Student: The target is a metal-dependent hydrolase from Bacillus velezensis.

Target sequence: MEKQILSYPIGEYQPAELISAGQKQEWINTLEHAPAKLKQAVRAMSDSHMNGYTRFKLSLTENEPEIRPYDEKGWAALHDSKTAACGDALELLTILHRRWAALLRSMTEAQFKRTYFHPVSRETVTLEQALGLYVWHSEHHIAHITELSRRMGWHLS

Starting binder: SREEKKEEIKELLEKVVEEYKKENPEMSKRITKVEAFFGTEGTTVEAFVDLGNGDALYLIFNLDGSDTPETIREEVLEDLEEELQ

Backbone model:
């Protein structure tokens, strides 16, 4: 697999990091005050992470399944992604991450070595590598929103 | 390469924002910043645009050629008008 190069200024993200316990609460507190356009990042993240969660389940129950890629921009342009209450996307993402975290905490080292095949990149991806990608993606989106919130004083008491 | 295309998109976004600031003097002192990164499928560039004063954009562009400099400019300008009105 050609590794996705992270361009975040703090340096390269470590692929094995797990989703932190406080991360979801920080997202909730911050998103209440985020601009409408920035809330679209949460909606796009929920689309991405629904697909990621599904790929974990496929890889744990099948031998190296070929996952189905999705049209990220096309999904973001659909009506429910653009106009539905941002709270719905946030609730979906919160519940999804809770379930996903429970699954991750139950997984053995052997299970993290299981793989799926990504037909666009034409690479075999371990679940450990996939976890690193989705943790980075979560933190990257949250970091932008919380940085903006901190500078603007959108603190939440 | 994909990295070159990402940098070209980032630079285009920076250019469009700076042009918008010239046409809208109330924004001239704002500190703006563009960050671009690949989407989780590896087929898109996601961009966060910090417009200062609590204004921000989030955009997604395809790397397969369906997004051109012209369509990217149009999308950014539309979002700028909607966010800053």
């Amino acid at each position: 697999m050609e590794k996705q190069i992270l361009s975040y200024p703090i340096g390269e993200y470590q692929p094995a990091e797990l989703i932190s316990a406080g991360q979801k609460q920080e997202w909730i507190n911050t998103l209440e005050h985020a601009p409408a356009k920035l809330k679209q990042a949460v909606r796009a993240m929920s689309d991405s992470h629904m697909n990621g969660y599904t790929r974990f389940k496929l890889s744990l129950t099948e031998n190296e399944p070929e996952i189905r890629p999705y049209d990220e921009k096309g999904w973001a342009a659909l009506h429910d992604s653009k106009t539905a209450a941002c709270g719905d996307a946030l609730e979906l993402l919160t519940i999804l991450h809770r379930r996903w975290a429970a699954l991750l905490r139950s997984m053995t080292e052997a299970q993290f070595k299981r793989t799926y095949f990504h037909p666009v990149s034409r690479e075999t991806v371990t679940l450990e590598q996939a976890l690193g990608l989705y943790v980075w993606h979560s933190e990257h989106h949250i970091a932008h929103i919380t940085e903006l919130s901190r500078r603007m004083g959108w603190h939440l008491s | 390469s994909r990295e070159e295309k990402k940098e070209e998109i980032k630079e285009l976004l920076e250019k469009v924002v700076e042009e918008y600031k010239k046409e809208n003097p109330e924004m001239s002192k704002r500190i703006t910043k563009v960050e671009a990164f690949f989407g989780t499928e590896g087929t898109t560039v996601e961009a966060f645009v910090d417009l200062g004063n609590g204004d921000a954009l989030y955009l997604i562009f395809n790397l397969d050629g369906s997004d051109t400099p012209e369509t990217i400019r149009e999308e950014v300008l539309e979002d700028l008008e909607e966010e800053l009105q």

Tutor: All structures and effects discussed here come from a computational model and, though plausible, have not been measured.

Student: What does Phe37Asn + Ala56Phe do to the binder?

Tutor: It is predicted to be neutral. Phe37 lies against the target's Trp136, His140 and His141; Asn keeps Trp136 and hydrogen-bonds to His140. Phe56 gains contact with target Pro35 and His144, perhaps offsetting losses elsewhere. The starting design remains the reference.

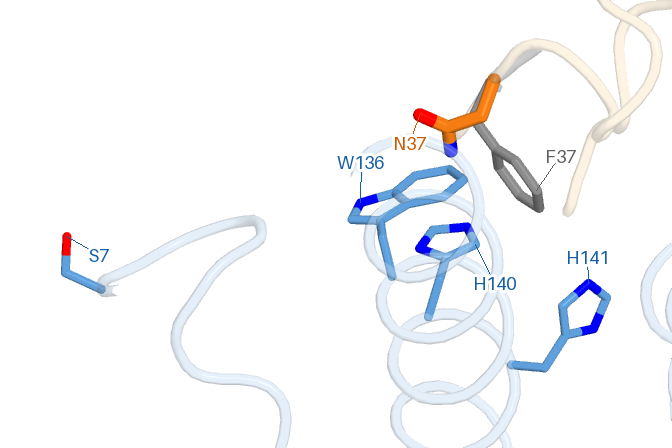
Phe37Asn near target Trp136, His140 and His141, with the old side chain gray, the new one orange and target residues blue. Each close-up shows one of several predicted models, with close polar atoms joined by dashes; some don't hold up in repeat predictions, and the text doesn't count them.

Student: And Glu82Gln + Glu83Ala?

Tutor: Predicted binding is unchanged, so the reference stays. In the binder's second helix, position 82 gives up a salt bridge to target Lys37, while Glu83 has little contact to lose. That bridge seems dispensable, perhaps because binder Asp79 also pairs with the lysine.

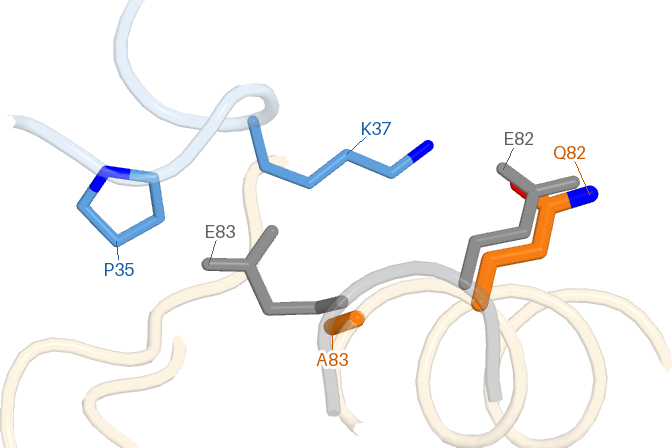
Glu82Gln + Glu83Ala beside target Pro35 and Lys37.

Student: What about Phe37Thr + Thr44Tyr + Asp50Gln + Glu75Gln?

Tutor: This is expected to reduce affinity sharply, and is not kept. The binder shifts as salt bridges vanish between Asp50 and target Arg151 and between Glu75 and target Lys73. Thr37 loses target His141, and Tyr44 hydrogen-bonds to target Asp71 instead of Glu72. No single mutation can be blamed.

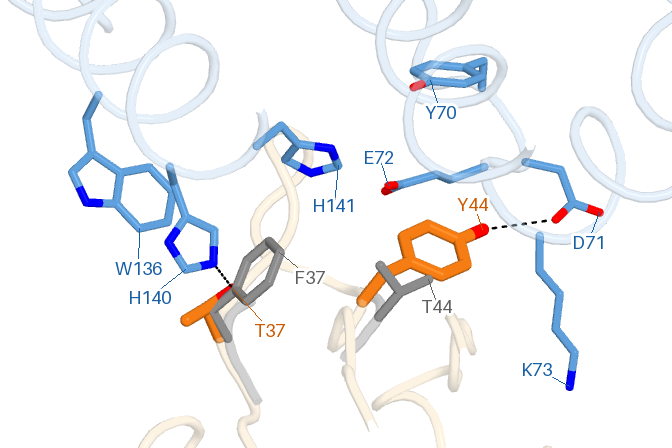
Phe37Thr + Thr44Tyr with target Asp71, Glu72, Lys73, Trp136 and His140.

Student: How does Glu41Ala + Asp50Pro fare?

Tutor: It is predicted to be strongly deleterious, and the model cannot place the binder reliably. In the reference, which stays, loop residue Glu41 pairs with target Arg55 and hydrogen-bonds to His118. Alanine can do neither, while proline removes the charge facing target Arg151 and may distort the binder's second strand.

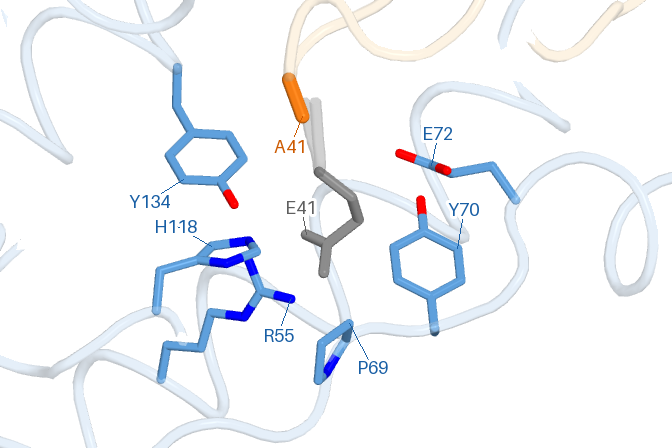
Glu41Ala among target Arg55, Tyr70, Glu72 and His118.

Student: What happens with Phe48Tyr + Gly54Ala?

Tutor: The pair is expected to enhance affinity and becomes the reference. On the second strand, Tyr48 keeps the ring's contacts with target Leu38, Ala41, His141 and His144, while its hydroxyl adds a hydrogen bond to His141. In the following loop, Ala54 brings a methyl group against target Met152. Either could contribute.

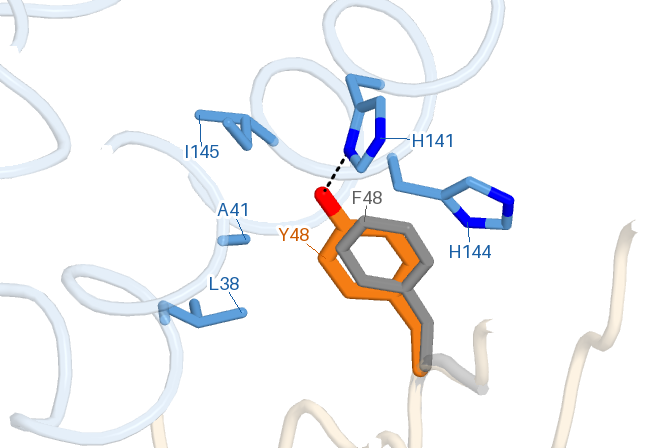
Phe48Tyr with target Leu38, Ala41, His141 and His144.

Student: And Phe37Met + Glu41Asp + Phe61Tyr + Glu83Thr?

Tutor: Predicted binding is reduced, so we keep the reference. Asp41 still reaches target Arg55 and His118, but loses Tyr70 and sits near the like-charged Glu72, a plausible cost of shortening the side chain. Met37 preserves the ring's contacts, Tyr61 stays peripheral, and Thr83 loses target Pro35.

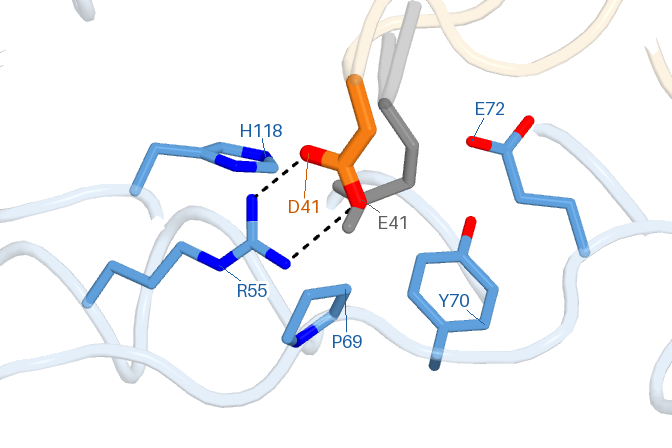
Glu41Asp near target Arg55, Tyr70, Glu72 and His118.

Student: What does Ala54Asp + Ile60Val do?

Tutor: It is expected to hurt badly and is dropped. Position 54 still touches target Met152, and position 60 still touches Lys73, so the contacts do not explain this. A charge beside methionine, or a smaller side chain on the third strand, might be costly.

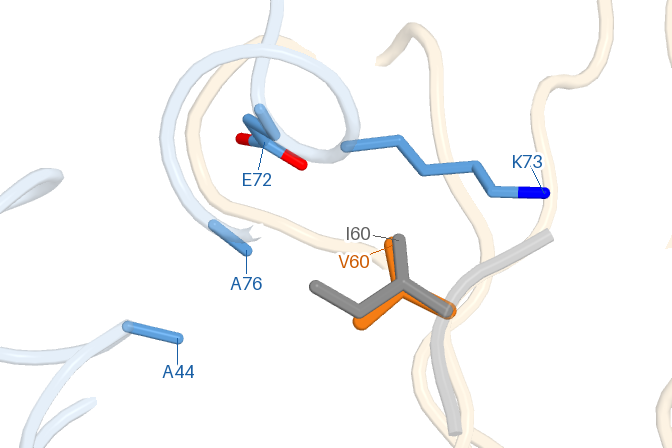
Ile60Val near target Ala44, Glu72, Lys73 and Ala76.

Student: How about Glu7Lys + Gly39Ser + Gly42Pro + Asn62Arg?

Tutor: Predicted binding is improved, making this the reference. In the loop after the first strand, Ser39 hydrogen-bonds to target Glu72, and Pro42 rests against His118 and Ser121, possibly stiffening the loop too. Arg62 gains a salt bridge to target Asp71, despite the nearby positive Lys73. Binder Lys7 makes no lasting contact, and binder Thr40 and Thr44 lose hydrogen bonds to Glu72.

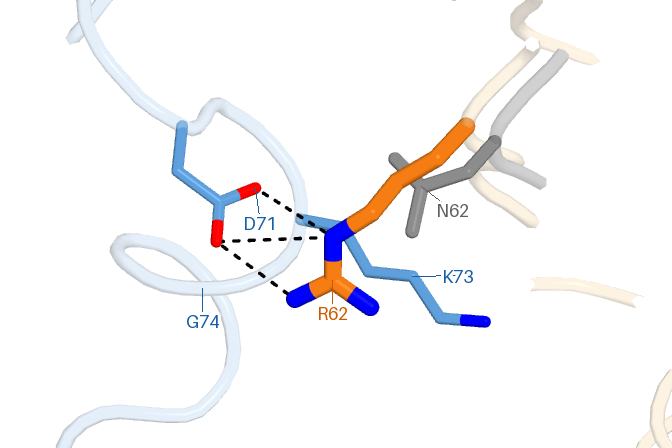
Asn62Arg beside target Asp71, Lys73 and Gly74.

Student: What if we make Pro42Gly + Tyr48Phe?

Tutor: These reversions are predicted to be deleterious, so Pro42 and Tyr48 stay. Glycine leaves target His118 and Ser121, while phenylalanine loses the His141 hydrogen bond and the Leu38 contact. At least one of the two replaced side chains appears to matter.

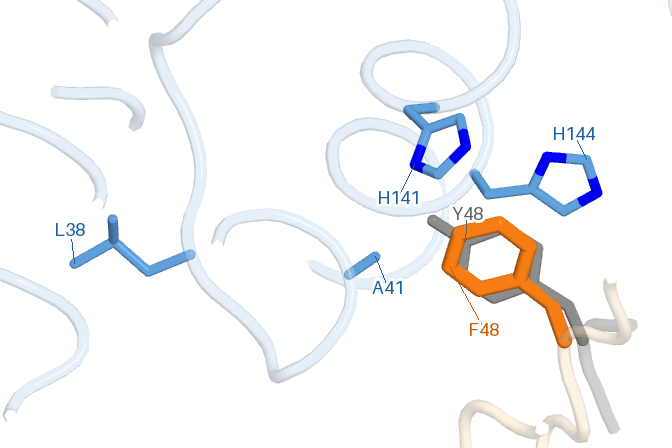
Tyr48Phe with target Leu38, Ala41, His141 and His144.

Student: And Phe38Pro + Tyr48Leu + Ala56Val + Arg62Tyr?

Tutor: The set is expected to reduce affinity, and the reference holds. Leu48 keeps only target His144 from the tyrosine's partners, and Tyr62 turns the salt bridge with target Asp71 into a hydrogen bond. Pro38 meets target Trp136 but may strain its strand, while Val56 only grazes target Leu148.

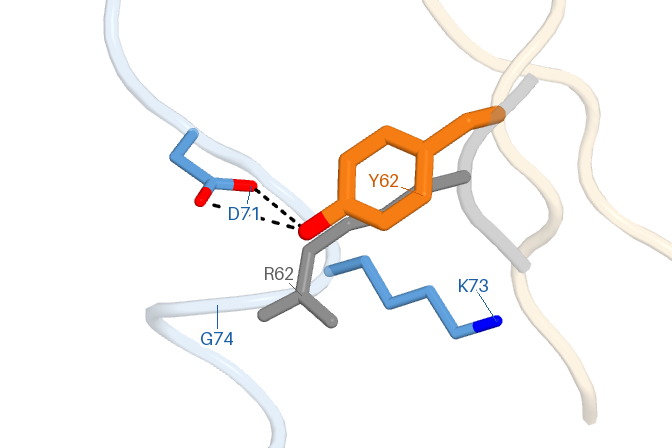
Arg62Tyr near target Asp71, Lys73 and Gly74.

Student: What is the effect of Phe37Asp + Leu57Val?

Tutor: Predicted binding is greatly reduced, with no dependable placement of the binder, so neither is kept. Leu57 hardly contacts the target, though it could support the fold. The earlier design with Asn37 held level, so I suspect the charge beside target Trp136 more than the missing ring.

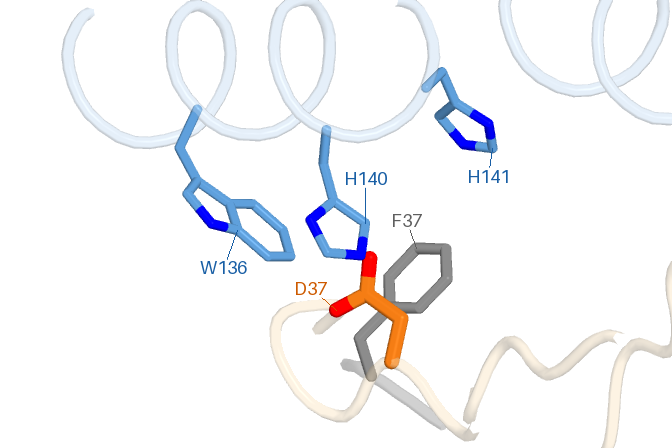
Phe37Asp, overlaid on the reference pose, with target Trp136, His140 and His141.

Student: What about Glu35Asp + Ala56Val?

Tutor: This is expected to help, and becomes the reference. On the first strand, the shorter Asp35 keeps its hydrogen bond to target His144 and adds one to His140. Val56 now sits against target Leu148, and the backbone of binder Asn53 bonds to target Arg151. Val56 also appeared in a design predicted to bind less well, so its surroundings may matter.

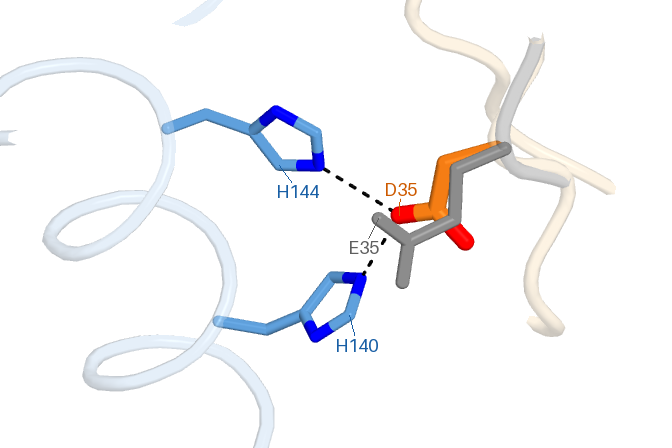
Glu35Asp beside target His140 and His144.

Student: And Phe37Leu + Asp50Tyr + Ala54Leu + Glu75Phe?

Tutor: They are predicted to be highly deleterious and are discarded. The aromatic replacements remove salt bridges to target Arg151 and Lys73, Leu37 retains only His140, and Leu54 moves from Met152 and Trp154 to Leu148. The binder shifts, and its Asp35 loses the histidines. New hydrophobic contacts apparently do not compensate.

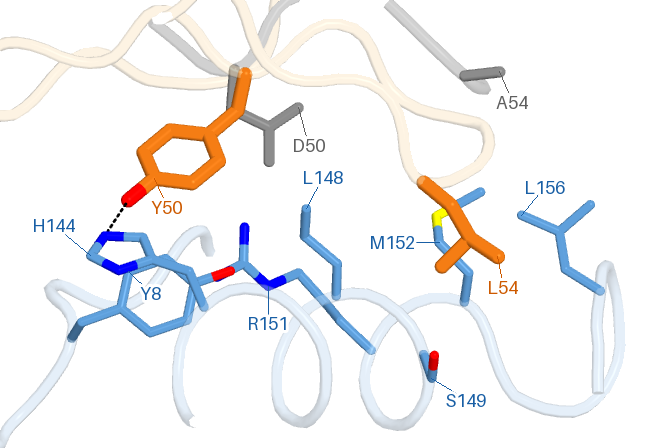
Ala54Leu + Asp50Tyr near target Tyr8, His144, Leu148 and Arg151, with the old binder overlaid on the new pose.

Student: How does Thr44Tyr + Glu46Asn do?

Tutor: It is expected to hurt severely, so the reference stands. Asn46 relieves a like-charge approach to target Glu72 and keeps His137, but loses the hydrogen bond to His141. Tyr44 spreads across target Asp71, Glu72 and Lys73, while binder Glu41 loses its hold on Glu72. Both Tyr44 designs fare poorly, hinting at crowding.

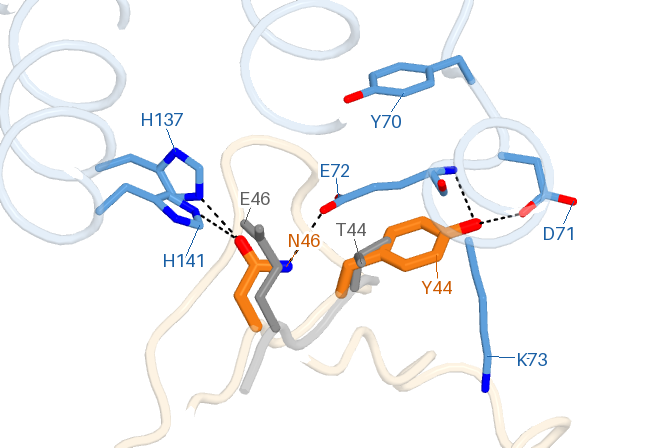
Thr44Tyr + Glu46Asn with target Asp71, Glu72, Lys73, His137 and His141.

Student: What about Asp35Thr + Pro42Gly + Tyr48Trp + Arg62Asn?

Tutor: Predicted binding is much reduced, and none is carried forward. Trp48 reproduces the tyrosine's contacts, so the cause may lie elsewhere. Thr35 loses the hydrogen bonds to target His140 and His144, Gly42 lets go of His118 and Ser121, and Asn62 cannot form the Asp71 salt bridge.

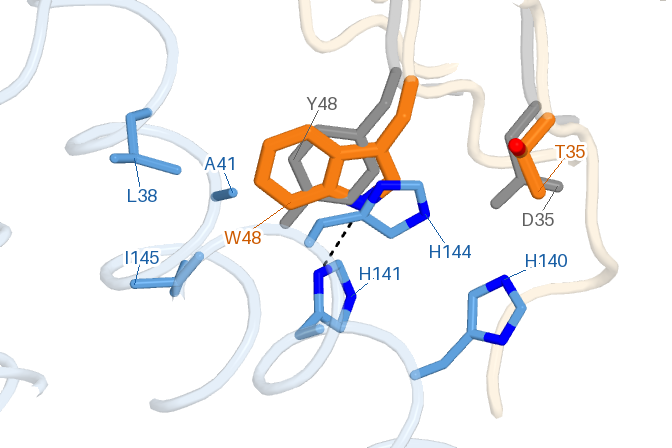
Tyr48Trp + Asp35Thr among target Leu38, His140, His141 and His144.

Student: And Asp35Ser + Ala54Gly + Arg62Asn + Asp79Ala?

Tutor: This is expected to reduce affinity, so the reference is retained. The binder shifts, with Ser35 no longer bonding to the target histidines and Gly54 only brushing Met152 and Trp154. Asn62 holds target Asp71 by a hydrogen bond rather than a charge pair, and Ala79 abandons target Lys37.

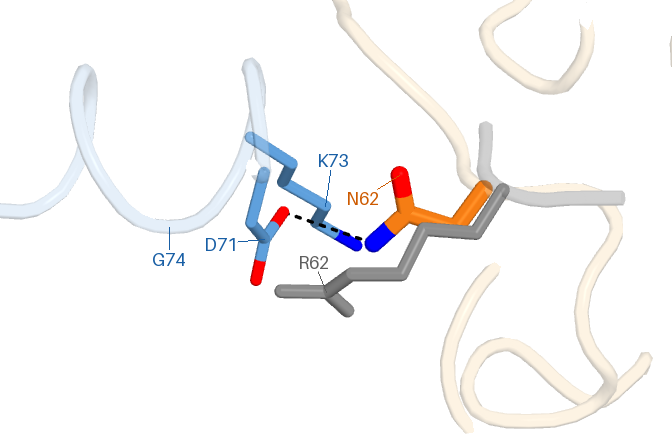
Arg62Asn beside target Asp71, Lys73 and Gly74.

Student: What does Glu3Asp + Phe38Ile do?

Tutor: It is predicted to be neutral, leaving the reference in place. Binder position 3 has no persistent target contact, and either side chain at 38 only skims target Trp136, so little is at stake.

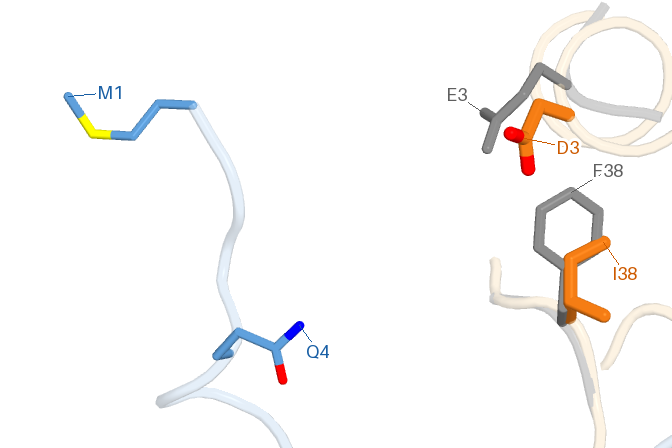
Phe38Ile + Glu3Asp with target Met1 and Gln4.

Student: Which design is best overall?

Tutor: The one combining Phe48Tyr + Gly54Ala, Glu7Lys + Gly39Ser + Gly42Pro + Asn62Arg, and Glu35Asp + Ala56Val. Its predicted binding is greatly improved over the start, with a confidently modelled interface.

Final binder: SREEKKKEIKELLEKVVEEYKKENPEMSKRITKVDAFFSTEPTTVEAYVDLGNADVLYLIFRLDGSDTPETIREEVLEDLEEELQ

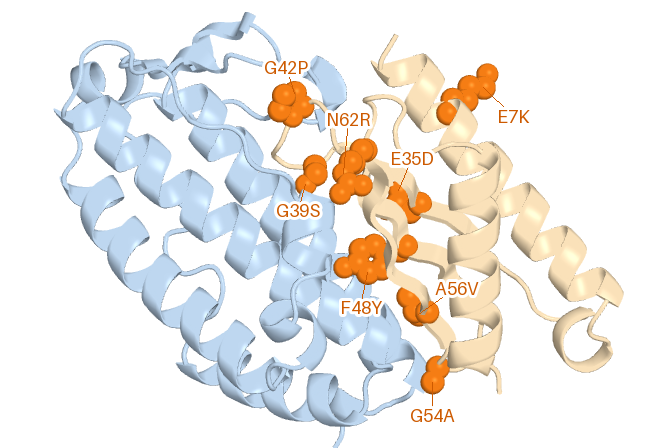
The final complex, with the target pale blue, the binder pale orange and side chains differing from the start as orange spheres.

Student: So what does this target want from a binder?

Tutor: The predictions favor a sheet that meets the target's histidine-rich helix with rings and hydrogen-bonding groups. Binder Phe37 covers Trp136 and His140, Tyr48 and Tyr58 flank His141, and Asp35 and Glu46 offer carboxylates to the histidines.

Around these, they favor complementary charges: binder Glu41 for target Arg55, Asp50 for Arg151, Arg62 for Asp71, Asp67 and Glu75 for Lys73, and Asp79 for Lys37. Compact binder side chains complete the fit, with Ser39 and Thr44 by target Glu72, Pro42 by His118, Ala54 by Met152, Val56 by Leu148 and Ile60 by Lys73.

They disfavor designs that remove the acids at binder positions 35, 41, 46 or 50, put Asp at 37 or 54, place Tyr at 44, or shrink 48 to Leu. Every mutation came with others, so these individual preferences remain inferences.